A tryptophan, the only one in the chain, marks one end of the binding site on 2'-deoxynucleoside 5'-phosphate N-hydrolase 1. From there the site runs along a helix containing small glycines to a pocket bordered by a proline and several serines. The binder is a 71-residue, three-helix miniprotein. All structures and changes in binding described here come from prediction, not experiment.

Target sequence: MKIYVCHSSGFDFRKELYEPIRNSFLNTKHEFIFPHEKSNEVFNSKEVIPTCDLVIAEISYPSTGLGIELGWANKDKKRIVLIYRKGSKVSRSLRIVSNDFTEYSNEKDLIKKLESALK

Starting binder sequence: GKSPYNFNDPEYAEAVITGLRAIVQFMEDVQDPALTEEENERKIRLMKEFIEAYDRGDAARMQEIFDEMFQ

Predicted structure:
């Protein structure tokens, strides 16, 4: 599948999200689109999200940009998988865009949970 | 581009408002850790004003607020 990954910038997303996925077998099975893998420049997610089969949203921390991308994905009727770290305070308001909430406890569990969700 | 967002387009406006409604409460409860407290309060206020402008059909005001939100 072609999978868009959106998240806030409030954590080390390259180390905690991008690298674990790139270093996993999931990277051989799917085409992951990481908007800030090589730079922090503004990414044209509005044009890219429509080309994807699925959106993964890391929602442990909120941001305005994350909300905008979720709105675009929802309008395009994309399947949205909401993932969050155990212990995070996550708002119920996100049910506006998806009911698919998946908790993960660590890097290894993140990959296990994504494997299950992406079947 | 740098986004000539067209809030006179009802599909575009609806997508943006859906996303902002989903995230505004979350930002009030937790805040974006990439921002200072003052920056978070400003973003939250602007998102609420954007939603109010949408509810009254004021596309021009929506555009002004959106541009300010992402300066």
């Amino acid at each position: 599948m072609k999978i868009y990954v959106c998240h806030s910038s409030g954590f080390d997303f390259r180390k905690e999200l991008y690298e674990p996925i790139r270093n996993s077998f999931l990277n051989t099975k799917h085409e992951f689109i990481f908007p800030h893998e090589k730079s922090n420049e503004v990414f044209n997610s509005k044009e890219v999200i429509p080309t994807c089969d699925l959106v993964i949203a890391e929602i442990s921390y909120p941001s305005t940009g994350l909300g905008i991308e979720l709105g675009w994905a929802n309008k395009d009727k994309k399947r949205i998988v909401l993932i969050y770290r155990k212990g995070s305070k996550v708002s119920r308001s996100l049910r506006i865009v998806s009911n698919d909430f998946t908790e993960y406890s660590n890097e290894k569990d993140l990959i296990k949970k994504l494997e299950s969700a992406l079947k | 581009g740098k986004s000539p967002y067209n809030f006179n387009d009802p599909e575009y406006a609806e997508a943006v408002i859906t996303g902002l409604r989903a995230i505004v409460q979350f930002m009030e409860d937790v805040q974006d850790p990439a921002l200072t407290e003052e920056e978070n309060e400003r973003k939250i206020r602007l998102m609420k004003e954007f939603i109010e402008a949408y509810d009254r059909g004021d596309a021009a005001r929506m555009q002004e607020i959106f541009d300010e939100m992402f300066q």

In the starting model, the binder's first helix lies across the site, from target W72 and K75 to target P62 and S91. The following loop reaches target G10 and Y61, and the other helices meet target T64. Each candidate is built on, and compared with, the best design so far, called the incumbent. Mutations are always in the binder, and the partners named for them belong to the target.

The first candidate, E14T, replaces a glutamate that forms a salt bridge with target K75. It scores level with the incumbent and is not retained. T14 has no lasting partner, which suggests that this ion pair adds little, as is common where water competes for both charges.

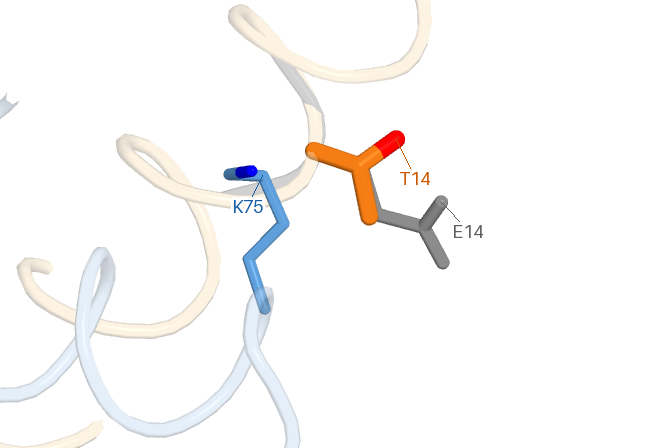
E14T near target K75, with the old side chain in gray, the new one in orange and the target in blue. Throughout, dashed lines are the polar contacts of just the one model drawn; the text goes by what most predictions agree on, which may be fewer bonds.

I23N+F26M+A34V alters I23, which rests on target P62, L66 and G67; F26, enclosed by I59, Y61, P62, V90, S91 and L94; and A34, which grazes S9 and G10. The combination is predicted to weaken binding greatly. The binder cannot be placed reliably, so the new contacts are unknown. An amide in a hydrophobic seat and the loss of a pocket-filling ring are both plausible causes.

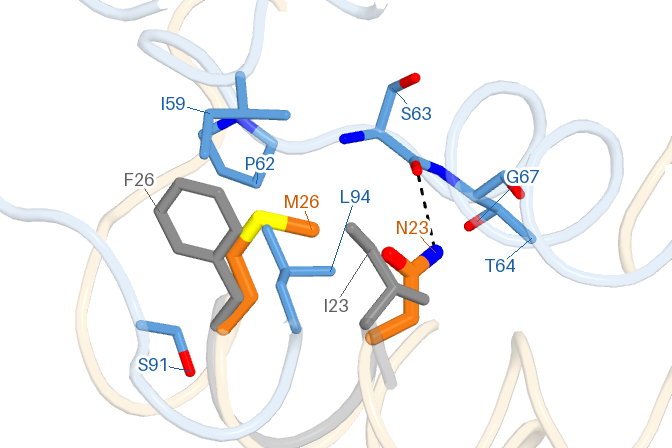
F26M and I23N, with target I59, P62, G67, S91 and L94.

In Y12F+E14Q+D29S+F70M, the outgoing Y12 contacts target K46 and W72, E14 pairs with K75, D29 brushes K89 and S91, and F70 covers T64 and I68. Predicted binding is essentially unchanged, and the incumbent stays. F12 keeps K46 and M70 keeps I68, while Q14 and S29 have no regular partners. The lost contacts appear dispensable in this background.

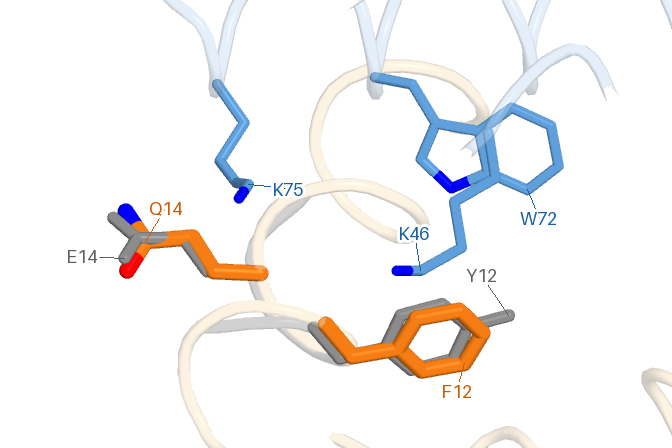
Y12F and E14Q beside target K46, W72 and K75.

M69R exchanges a third-helix methionine that only skims target T64. This candidate scores below the incumbent. R69 makes no persistent target contact, and so small a change at the interface does not explain the result.

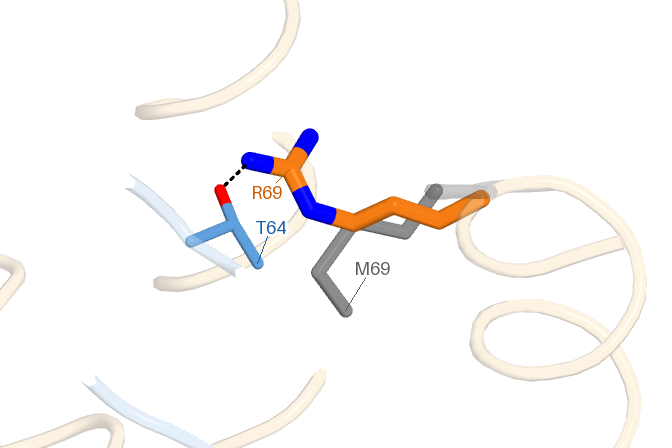
M69R near target T64.

A22V+Q25N+D29V+F70Y includes A22, which hydrogen-bonds to target S93 through its backbone and sits against L94 and I96. Q25 and D29 lie lightly against the S91 region, and F70 meets T64 and I68. The set is predicted to destabilize the complex. V22 and N25 keep the same partners, V29 has none, and Y70 retains only I68. Crowding by the branched valine at 22 is possible, but is not isolated here.

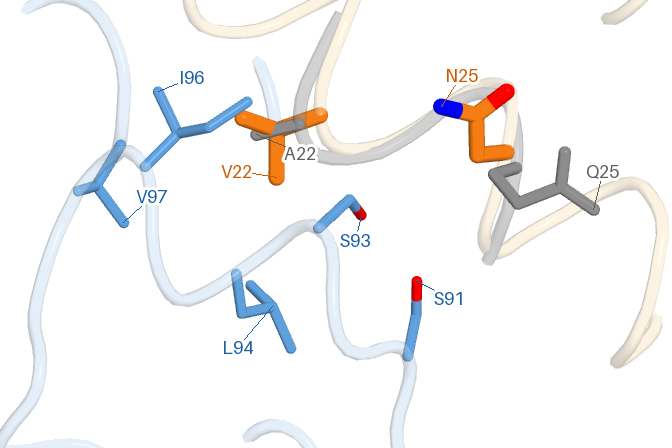
A22V and Q25N, with target S91, S93, L94, I96 and V97.

R21K+Q25E+F26H changes R21, marginally in touch with target S93 and I96; Q25, loosely near S91 and S93; and the pocket residue F26. It is predicted to strengthen binding and becomes the incumbent. H26 stays against P62, S91 and L94 while hydrogen-bonding to S91 and the backbone of I59. E25 bonds to S93, including its backbone, and K21 remains peripheral. Binder D29 now engages K89 and S91, and A22 trades L94 for V97. The gain probably reflects this polar network, although no single mutation can be credited.

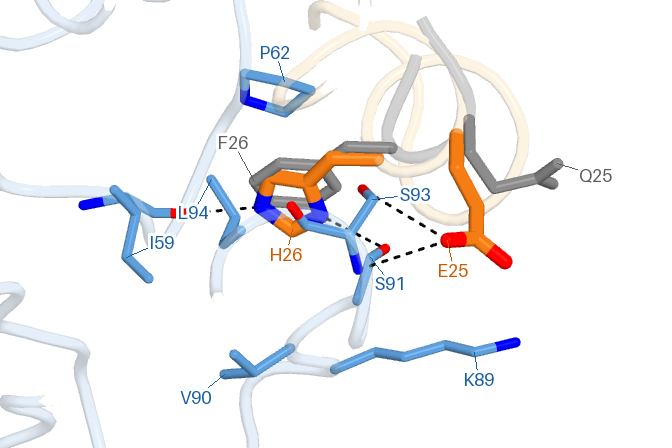
F26H and Q25E among target I59, P62, S91, S93 and L94.

Y12L+A22W+H26N+F66Y replaces Y12, now against target K46; A22, against S93, I96 and V97; H26, bonded to I59 and S91; and F66, at the fringe of I68. The candidate scores far below the incumbent, and its modelled placement is too uncertain to assign contacts. Tryptophan may not fit where alanine sat, and asparagine may underfill the pocket.

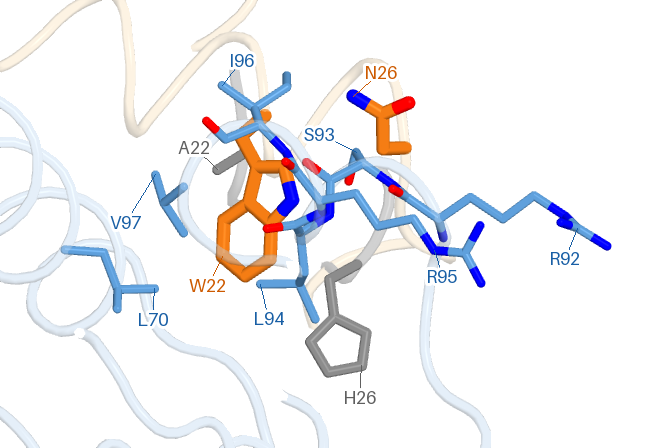
A22W and H26N laid onto the earlier design's pose, with target R92, S93, L94, I96 and V97.

In L20S+D29Y+D32S, the original L20 lies on target I68, D29 contacts K89 and bonds to S91, and D32 rests on P62 and S63. Binding is predicted to diminish sharply. Both serines make only faint contact. Y29 spreads over K89, V90 and S91 without the aspartate's hydrogen bond, and the bonds of binder E25 and H26 are partly lost or rearranged. Reduced hydrophobic cover and a disturbed polar network could both contribute.

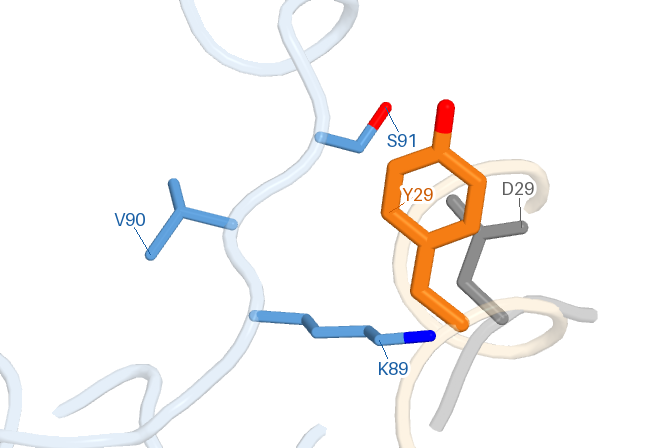
D29Y beside target K89, V90 and S91.

V16S+K21R+V30I+A34V involves V30, which touches target P62 and K89, and three weakly engaged residues: V16 near I68 and W72, K21 near S93 and I96, and A34 near S9 and G10. A large destabilization of the complex is predicted. S16 gains a hydrogen bond to W72, R21 and I30 keep their partners, and V34 has none. However, binder D32 leaves P62 and S63, and E25 loses the S93 backbone, suggesting that this end of the binder is less well seated.

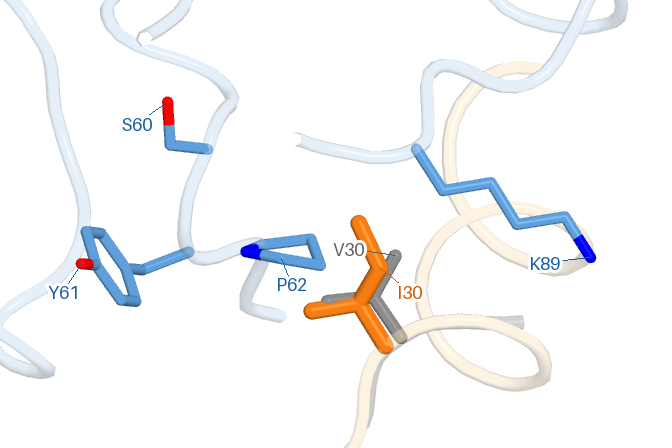
V30I with target S60, Y61, P62 and K89.

Y12F+I23V+F66L modifies Y12 on target K46, I23 on P62, L66 and G67, and F66 at the edge of I68. It scores well below the incumbent. F12 moves to W72, L66 of the binder disengages, and V23 reaches only G67, while binder L20 comes off I68. Since Y12F was tolerated in an earlier combination, a cavity left by the shorter valine is a reasonable suspect, though the change at 66 may also matter.

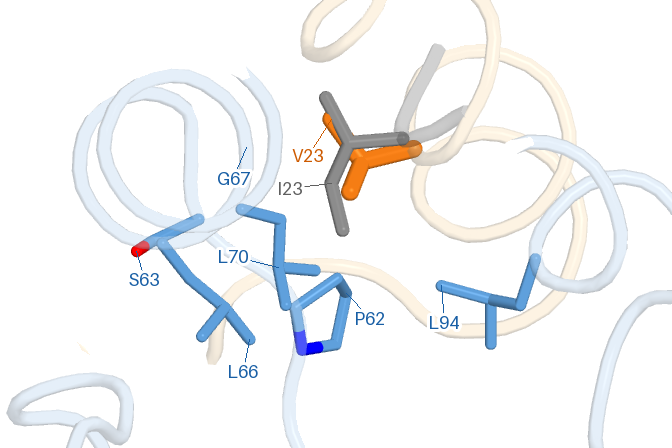
I23V with target P62, L66, G67 and L94.

A15F+H26N+D32L substitutes A15, next to target K75; H26, bonded to I59 and S91; and D32, on P62 and S63. The mutations are predicted to weaken binding substantially, and the binder shifts on the target. F15 meets G71 and K75, L32 meets Y61, and N26 touches S91 and bonds to the V90 backbone instead of I59. Binder A22 and E25 each lose a bond to S93. Added bulk at 15 and a smaller pocket residue may together displace the helix.

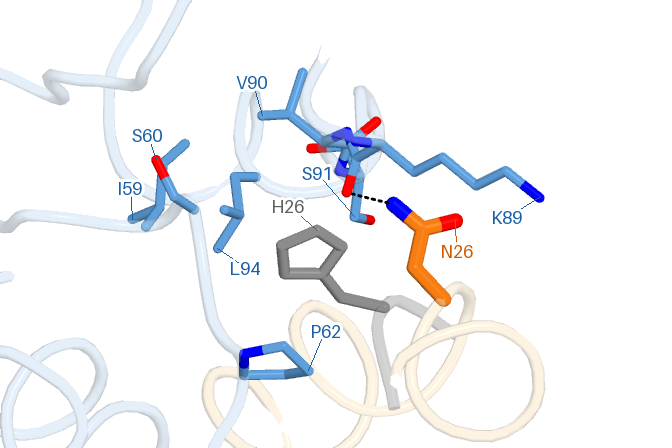
H26N among target I59, P62, V90, S91 and L94.

A34N lengthens a loop residue that just reaches target S9 and G10. Predicted binding holds steady, and the mutation is not kept. N34 hydrogen-bonds to S9, but binder D32 loses P62 and M47 loses T64. A bond at the rim may only offset such losses.

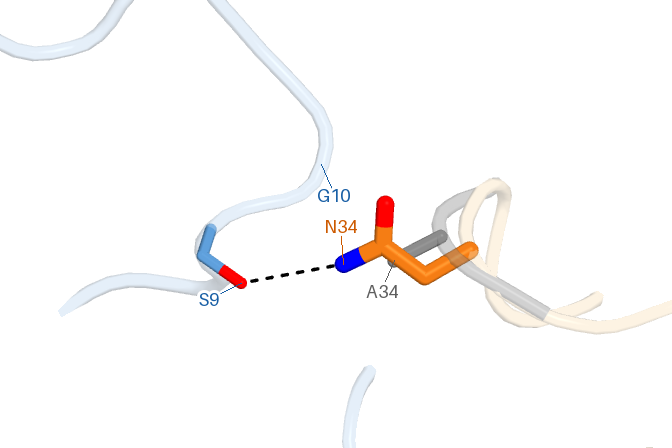
A34N near target S9 and G10.

A22V, now alone, enlarges the alanine that bonds to target S93 and contacts I96 and V97. The mutation is predicted to diminish binding. V22 keeps the backbone bond and sits against S93, L94 and I96, but binder E25 loses the S93 backbone, and H26 and D29 lose their bonds to S91. The extra methyl groups probably hold the helix too far off for these polar contacts.

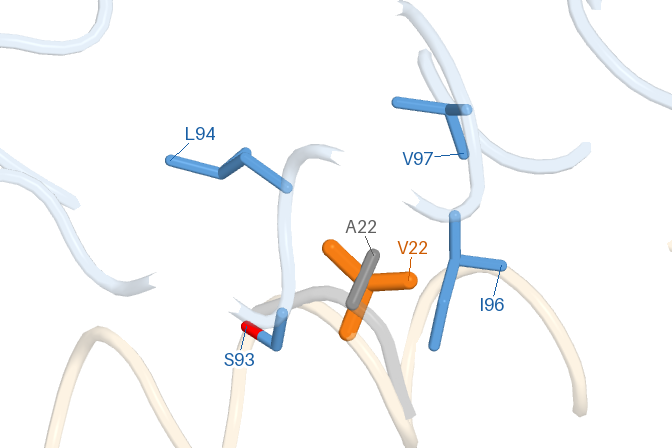
A22V against target S93, L94, I96 and V97.

I23M+D29Q+F70S replaces I23 on target P62, L66 and G67, D29 on K89 and S91, and F70 on T64 and I68. It scores below the incumbent. M23 keeps the isoleucine's partners, but Q29 touches S91 without bonding and S70 loses contact. Binder E25 and H26 also give up bonds to S93 and S91. The cost may lie in the frayed network or the uncovered hydrophobic patch.

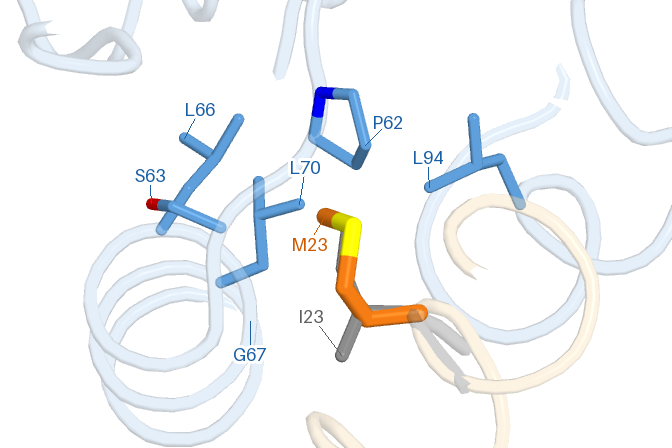
I23M with target P62, S63, L66, G67 and L94.

E11Y changes a glutamate that leans on target K75 near the start of the first helix. It is predicted to boost binding and is carried forward. Y11 contacts K46, W72 and K75 and hydrogen-bonds to D76. Binder A15 and V16 also close onto W72, and T18 onto N74, although V30 leaves K89. The ring likely helps by covering the tryptophan and the aliphatic stems of the lysines.

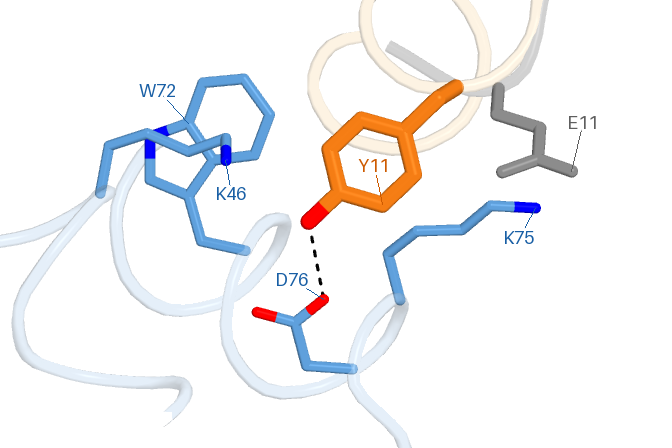
E11Y among target K46, W72, K75 and D76.

Y11E+H26F+P33E acts on Y11 beside target W72, H26 in the pocket, and P33, which lies on G10 and Y61. The complex is predicted to be strongly destabilized. E11 retains only K75, F26 fills the pocket without hydrogen bonds, and E33 scarcely reaches G10. Reversing parts of both earlier gains probably matters, and removing proline may also loosen the loop.

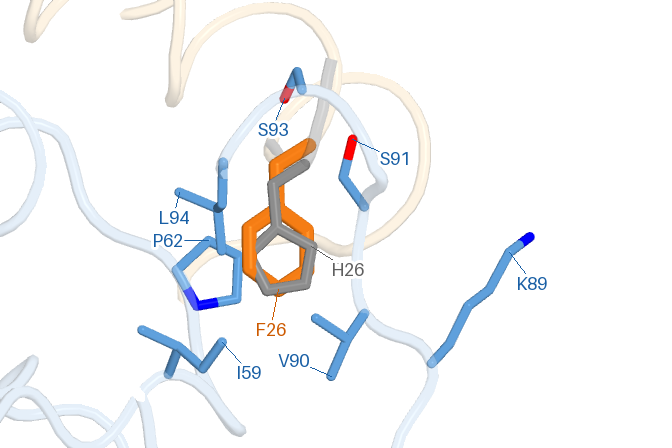
H26F among target I59, P62, V90, S91 and L94.

M27W puts an indole in place of a methionine resting on target P62 and S63. This single mutation scores far below the incumbent. W27 has the same partners, yet at the other end of the helix binder Y11 loses K46 and W72, and T18 loses N74. The rigid, bulky ring may act as a wedge that tilts the helix.

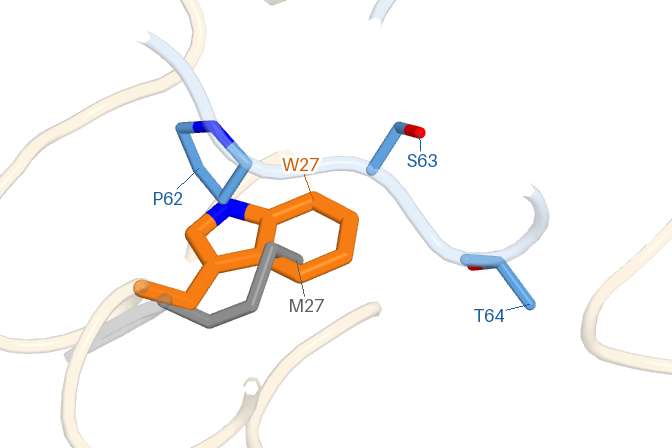
M27W beside target P62, S63 and T64.

K2Y+P4D+Y11E+Y12I alters K2 and P4, which have no regular target partners; Y11, on K46, W72, K75 and D76; and Y12, now on W72. The combination is predicted to stabilize the complex and becomes the incumbent. Y2 reaches I68, as does binder Y5, while D4 lies loosely near K46 and I12 keeps W72. E11 again touches only K75. Better cover of I68 by the N-terminal loop may outweigh the loss of Y11, but the individual effects are unresolved.

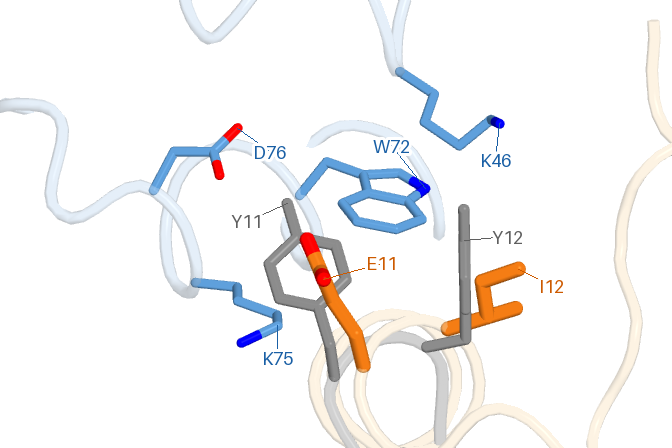
Y11E and Y12I with target K46, W72, K75 and D76.

This design is the best overall. It carries K2Y+P4D+Y12I+R21K+Q25E+F26H, with position 11 back at glutamate. It scores far above the starting binder, and its interface is predicted with confidence.

Final binder sequence: GYSDYNFNDPEIAEAVITGLKAIVEHMEDVQDPALTEEENERKIRLMKEFIEAYDRGDAARMQEIFDEMFQ

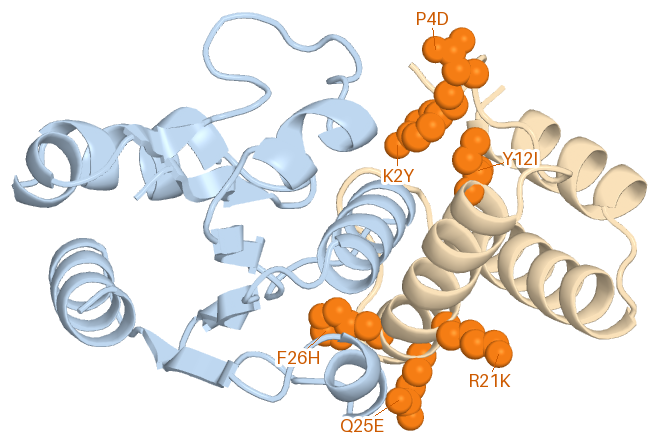
The final complex, with the target in pale blue, the binder in pale orange and side chains that differ from the start as orange spheres.

The predictions favor a binder that combines hydrophobic cover with a closely fitted polar network. Around target I68 and W72, they favor aromatic or aliphatic side chains, supplied here by binder Y2, Y5, I12, L20 and F70. Tyrosine at 11 helps in one background, but is not required. In the middle, binder I23 and M27 suit the surface around target P62, with D32 and P33 continuing along the rim. At the pocket, the favored arrangement is a histidine at binder 26 that bonds to target I59 and S91, flanked by E25 and D29 accepting hydrogen bonds from target S93 and S91, and by a small alanine at 22.

The clearest things to avoid are added bulk at binder 22 or 27 and arginine at 69, each unfavorable as a single mutation. Shorter residues at 20, 23 or 26 also accompany large predicted losses, though only in combinations. The salt bridge from binder 14 and a rim hydrogen bond from 34 make little predicted difference.